Researcher: Which surface does this 74-residue minibinder cover on its target, a DUF3806 domain-containing protein from Nocardia?

Target: MNPRLQYRDWPGEAEGRLEWLRADLSDDIPLDFRDGTTLNELEAEVLRRFGEVAALDAPEVGPFVAGVATYLGELLIRRTGARWSWPVQPAAGDPPTLMLTADFDFEVVSPWDIIAAAVRDRTGTAFTAFVRRWDPVEQAAD

Starting binder: STTVRVSVSGAISEEVRRRIQALARRFLRDNPEIYRDLLESLAASSSGVGFAHGEVTDPETGKQYYVEFELRPD

Predicted complex (target, then binder):
Amino acid sequence: MNPRLQYRDWPGEAEGRLEWLRADLSDDIPLDFRDGTTLNELEAEVLRRFGEVAALDAPEVGPFVAGVATYLGELLIRRTGARWSWPVQPAAGDPPTLMLTADFDFEVVSPWDIIAAAVRDRTGTAFTAFVRRWDPVEQAAD
Amino acid sequence: STTVRVSVSGAISEEVRRRIQALARRFLRDNPEIYRDLLESLAASSSGVGFAHGEVTDPETGKQYYVEFELRPD
Repeated sequence: MNPRLQYRDWPGEAEGRLEWLRADLSDDIPLDFRDGTTLNELEAEVLRRFGEVAALDAPEVGPFVAGVATYLGELLIRRTGARWSWPVQPAAGDPPTLMLTADFDFEVVSPWDIIAAAVRDRTGTAFTAFVRRWDPVEQAAD
Repeated sequence: STTVRVSVSGAISEEVRRRIQALARRFLRDNPEIYRDLLESLAASSSGVGFAHGEVTDPETGKQYYVEFELRPD
């Protein structure tokens, strides 16, 4: 299956996916873009719903997982100026990823891999660690 | 028609940059199904800009570079 056909306008539909996710979450997890502590609360909810990585693949959880991936990606875009990008030679079903741009370098980042790592490792701090790795302010203030 | 801009990762010489850009463009020409899929995604995009990425190996050094393709309609 060509993933570009499944996600025809992934960046343009981000707000719809986030609105769906906000309606599915408790009011205690507002998913705004102003507070880094929301990431630990969101991660705790992910860990409550998913006991193991394989559970992330169930079709009925697709909208939730896509919403979380969208939130992580959009937060990173705001921090770094990253953009959604498609691998030109994707494995079957590979979703879009983020391209981080720095002076003379790029890095490809997958929010889905971060969600999987969070569920696998179950530290409760994987989302915060992920975002802080890419925050230039981290070097000066953290 | 569509404009394709290619950017290459890393601090590299102009000569290496041009060689990797040429290889990246040749990849799209040699793989028309991939290029067509990217154009279809661009046509569906509400922003009117599409981004894709890949890796290119420099045949002279064996080094791999990330490349970014930016697609815009003319």

Modeller: It covers the target's strand from R83 to P87, the loop at V88 and Q89, a neighbouring patch around M99, F106 and V108, and the N-terminal region from N2 to G12. Every structure and outcome here is computed, with no binding measurements behind it.

Researcher: Binder loop residue S9 rests against target F106. Is S9D predicted to strengthen or weaken binding?

Modeller: It is predicted to weaken it, so the start remains the running best. This candidate cannot be placed reliably on the target, which leaves no contacts to explain the loss.

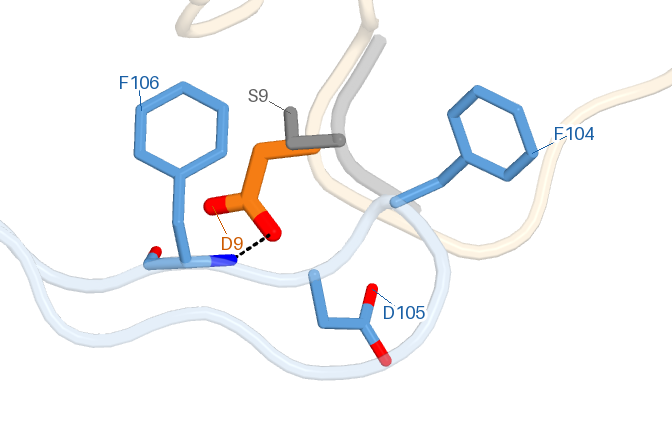
S9D with target F104, D105 and F106, showing the old side chain in gray, the new one in orange and target residues in blue. The close-ups each come from a single predicted structure, whose polar contacts are dashed; the text follows the consensus of the predictions, so the two can differ.

Researcher: H53, on the binder's second strand, hydrogen-bonds to target S85, pairs its backbone with W86 and V88, and packs against S85, W86, P87, M99 and V108. How does H53Q change predicted affinity?

Modeller: Predicted affinity falls sharply, and no dependable bound arrangement emerges. Glutamine can form hydrogen bonds, but probably cannot replace the ring's packing among so many neighbours.

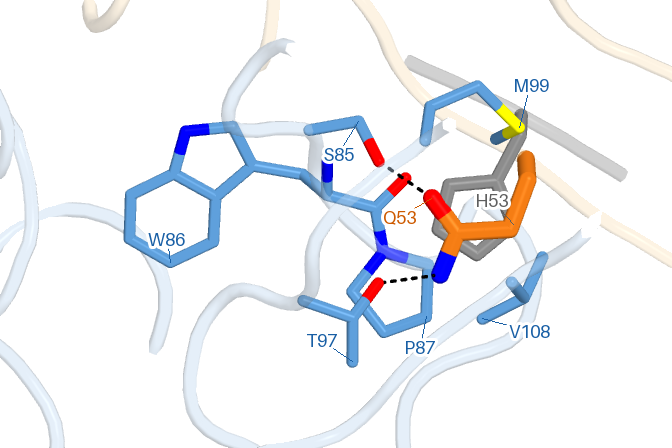
H53Q with target S85, W86, P87, M99 and V108.

Researcher: S41, on the binder's second helix, only grazes target R4 and R8. What's the binding outcome of S41L?

Modeller: A large predicted improvement, making this the running best. Leucine packs against target R4, L5 and W86, probably filling a hydrophobic space that serine leaves open. Binder D37 also gains a salt bridge to target R4, while binder L38 loses contact with it.

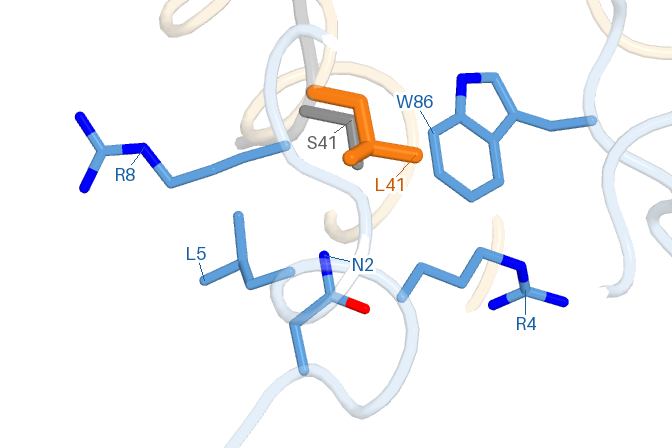
S41L with target R4, L5, R8 and W86.

Researcher: Binder loop residue S46 hydrogen-bonds to target D9 through both backbone and side chain. Would S46H lose grip on the target?

Modeller: Yes, its predicted grip loosens against the running best. Histidine keeps the backbone bond but only leans on D9 with its side chain. The bulkier ring may fit this loop poorly.

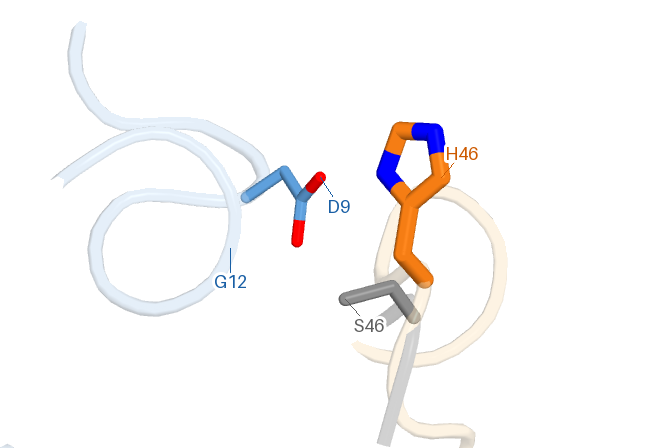
S46H with target D9 and G12.

Researcher: E40, on the binder's second helix, brushes target N2 and L5. Is E40R expected to strengthen or weaken binding?

Modeller: It is expected to weaken it. Arginine lies against target L5, while binder L41 loses L5 and picks up R8. That rearrangement, or added positive charge near target R4 and R8, could be responsible.

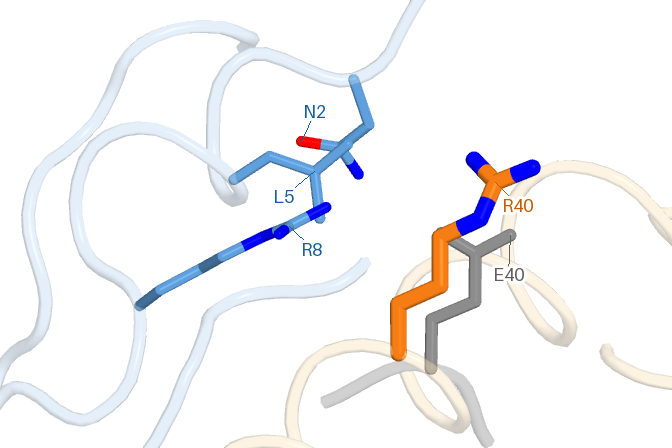
E40R with target N2, L5 and R8.

Researcher: On the same binder helix, I34 contacts target V88. Describe the change in predicted affinity from I34Y.

Modeller: Predicted affinity falls. Tyrosine meets target Q89 instead of V88, and binder E55 loses its backbone hydrogen bond to Q89. A compact aliphatic side chain seems to suit this loop better.

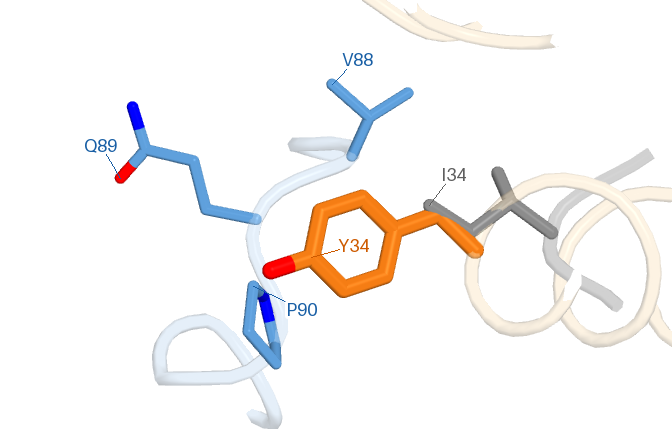
I34Y with target V88, Q89 and P90.

Researcher: F51, on the binder's second strand, lies over target R83 and S85 and pairs its backbone with W86. What does F51R do to binding?

Modeller: No meaningful shift is predicted, so F51 stays. Arginine keeps the packing and backbone bond, although it brings a like charge near R83. The strand pairing may matter more here than side-chain identity.

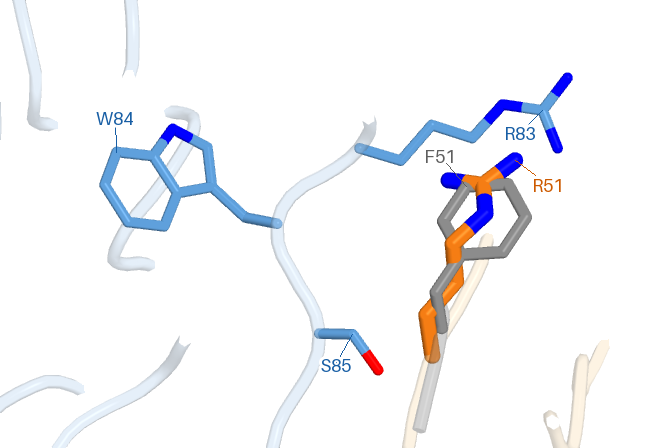
F51R with target R83, W84 and S85.

Researcher: Binder L41 nestles against target R4, L5 and W86. If the L41I candidate were made, would it lose grip?

Modeller: Yes, its modelled grip would loosen. Isoleucine retains R4 and W86 but misses L5. It is similarly hydrophobic but branches closer to the backbone, suggesting that shape matters at this position.

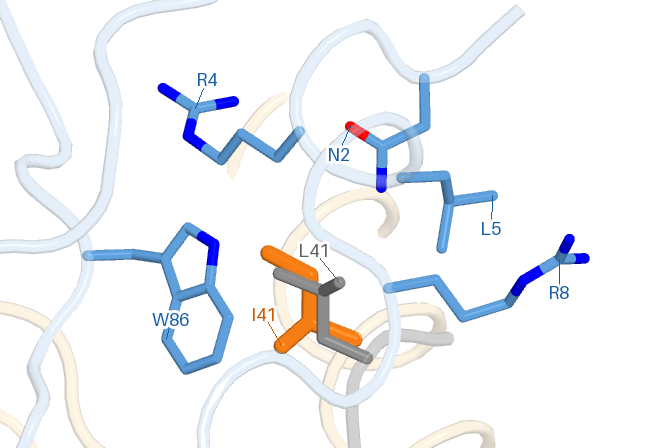
L41I with target R4, L5, R8 and W86.

Researcher: The backbone of E55, on the binder's second strand, hydrogen-bonds to target Q89. Does E55T strengthen or weaken predicted binding?

Modeller: Neither; predicted binding stays about the same, and E55 is retained. Threonine adds a side-chain hydrogen bond to Q89, whose benefit may be offset by giving up bonds to water.

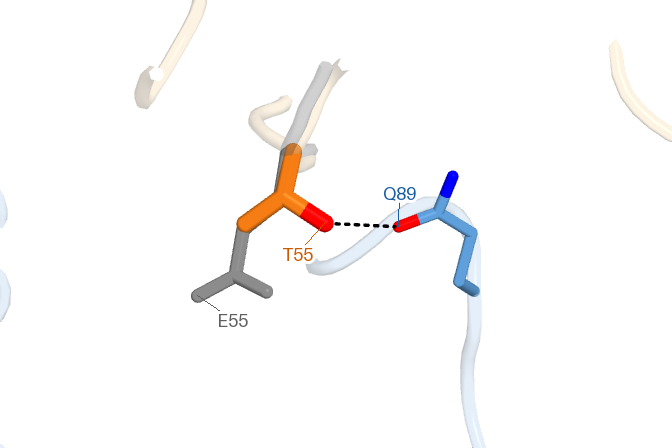
E55T with target Q89.

Researcher: Back at binder L41, with its contacts to target R4, L5 and W86, how does predicted affinity respond to L41Q?

Modeller: Predicted affinity drops, so leucine stays. Glutamine touches R4 and W86 and even hydrogen-bonds to W86, but loses L5. A polar bond apparently cannot make up for leucine's nonpolar fit.

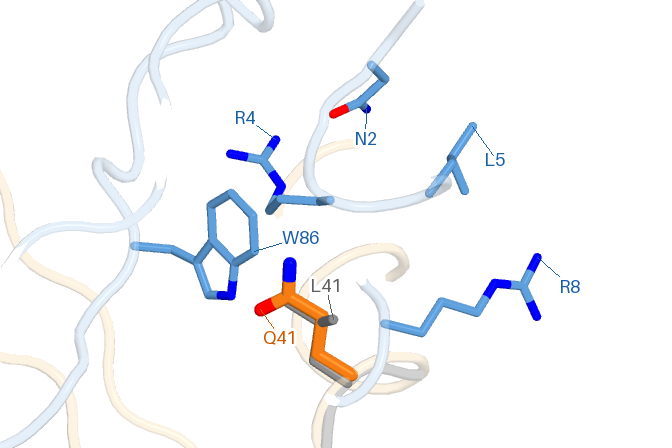
L41Q with target R4, L5, R8 and W86.

Researcher: E68, on the binder's third strand, forms a salt bridge with target R83 and touches F106. What's the binding outcome of E68Y?

Modeller: A predicted reduction. Tyrosine packs against target M99 and F106 but gives up the salt bridge, a likely cost. Binder S7 also loses target F106, and binder L41 loses target L5, so charge may be only part of the reason.

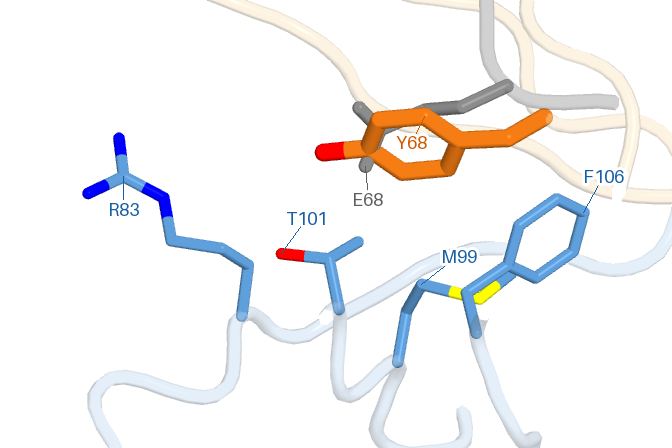
E68Y with target R83, M99, T101 and F106.

Researcher: Y66, on that same binder strand, contacts target V108. Would Y66L loosen the binder's hold?

Modeller: No, its predicted hold tightens, and Y66L joins S41L in the running best. Leucine keeps V108 and adds target M99, F106 and E107. The smaller, branched side chain probably settles into this largely hydrophobic patch more easily than a flat ring.

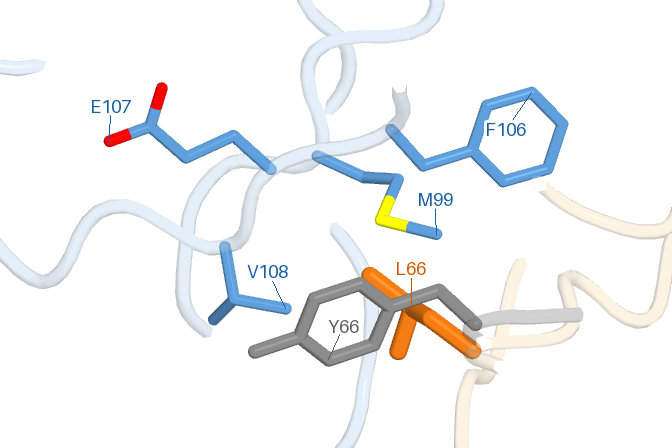
Y66L with target M99, F106, E107 and V108.

Researcher: G50, on the binder's second strand, makes no lasting contact with the target. Is G50L predicted to strengthen or weaken binding?

Modeller: It is predicted to strengthen it, and this candidate becomes the running best. Leucine reaches target W86, while binder L41 adds a contact with target R8. With both leucines against W86, more of its ring is probably shielded from water.

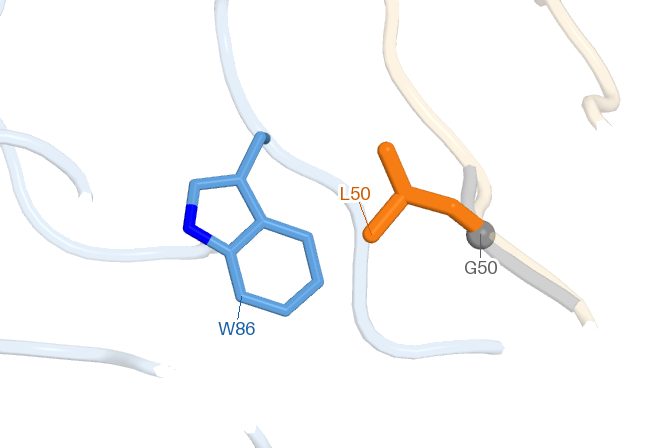
G50L with target W86.

Researcher: In this running best, binder E40 hydrogen-bonds to target N2. Describe the change in predicted affinity from E40D.

Modeller: Predicted affinity holds steady, and E40 stays. Aspartate trades the N2 bond for contact with target L5. Arginine touches L5 too and fares worse, which suggests that charge or size matters more here than that particular bond.

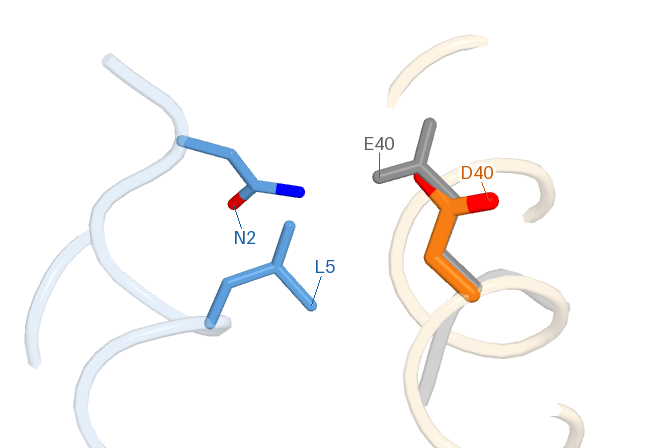
E40D with target N2 and L5.

Researcher: S7, on the binder's first strand, sits against target F106. What does S7N mean for binding?

Modeller: No meaningful shift in the prediction, so the edit is not carried forward. Asparagine keeps the F106 contact, and its amide appears to find no new partner.

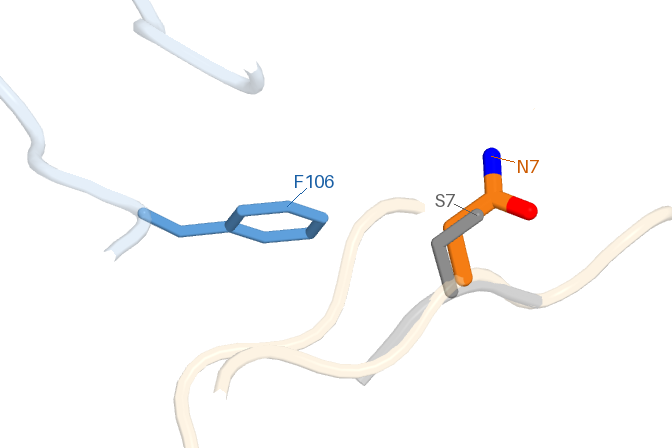
S7N with target F106.

Researcher: Binder E55 still bonds to target Q89 through its backbone. Would the E55V candidate lose grip?

Modeller: No, its expected grip is about the same, and the running best stands. Valine preserves the backbone bond. Together with threonine, this suggests that the side chain contributes little here.

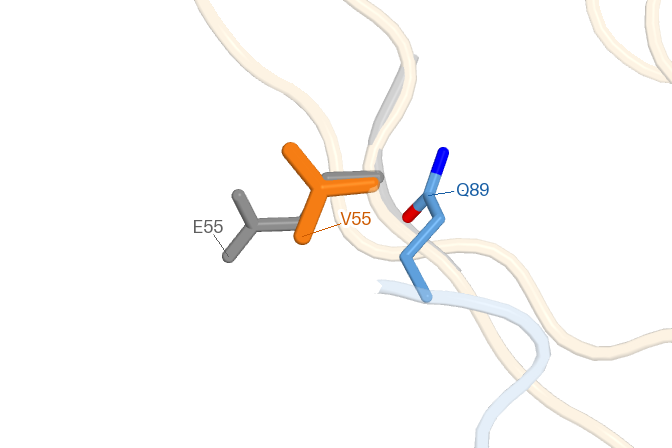
E55V with target Q89.

Researcher: Returning to binder S7, beside target F106, does S7L strengthen or weaken predicted binding?

Modeller: Neither; predicted binding is little changed, and serine stays. Leucine still touches F106, and binder E68 gains packing against target M99 and F106. However, binder S9 and G10 lose their hydrogen bonds to the backbone of target F104, and binder H53 loses packing with target W86. The gains and losses may cancel.

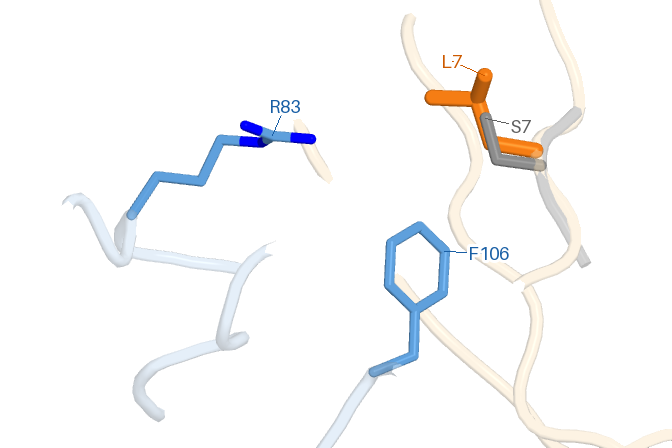
S7L with target R83 and F106.

Researcher: Binder S46 holds target D9 through backbone and side-chain hydrogen bonds. What's the binding outcome of S46A?

Modeller: No appreciable shift is predicted, so S46 remains. Alanine keeps only the backbone bond, implying that the hydroxyl is dispensable. Histidine's penalty therefore more likely comes from bulk than from the missing side-chain bond.

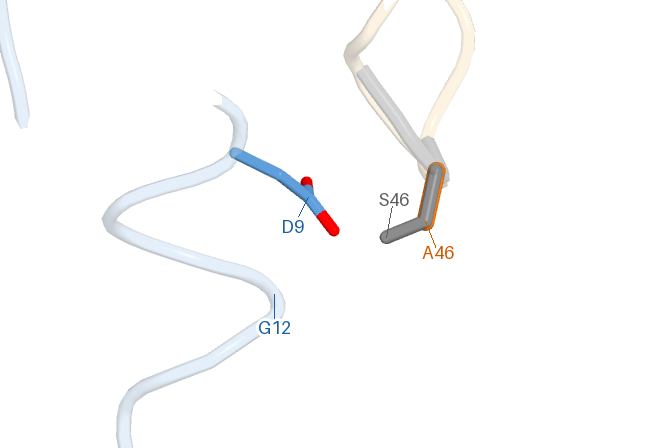
S46A with target D9 and G12.

Researcher: Which candidate is best overall?

Modeller: The one carrying S41L, G50L and Y66L, which is predicted to bind far better than the start.

Its sequence is: STTVRVSVSGAISEEVRRRIQALARRFLRDNPEIYRDLLELLAASSSGVLFAHGEVTDPETGKQYLVEFELRPD

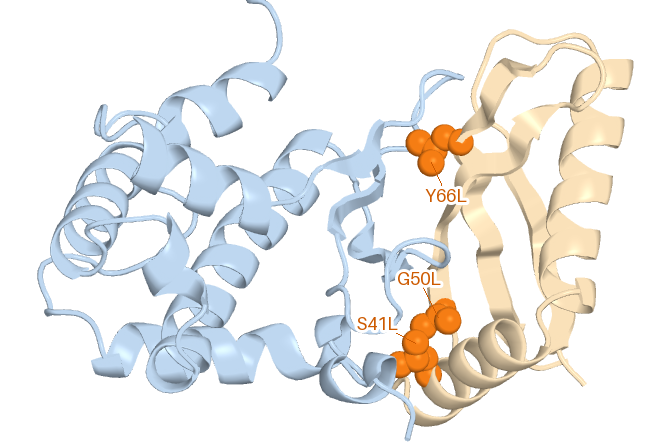
The whole final complex, with the target in pale blue, the binder in pale orange and side chains that differ from the start as orange spheres.

Researcher: What does this target want from a binder?

Modeller: The predictions favor a paired strand flanked by well-fitted hydrophobic side chains. Binder positions 51 and 53 supply the backbone pairing along target W86 to V88, with histidine strongly preferred over glutamine at 53. Leucine at binder 41 gives the largest predicted gain, linking the target's N-terminal helix to W86. Leucine is also favored at binder 50, against target W86, and at binder 66, against target M99, F106 and V108.

Around that core, the favored design keeps binder D37 and E68 paired with target R4 and R83, respectively. On the binder, the predictions also prefer isoleucine at 34, an acidic residue at 40 and a small one at 46. Positions 7, 51 and 55 tolerate the alternatives considered.

They disfavor aspartate at binder 9, arginine at 40, tyrosine at 34 or 68, histidine at 46, and isoleucine or glutamine at 41. An added hydrogen bond is not enough by itself: the predicted gains come with nonpolar side chains whose shape matches the surface.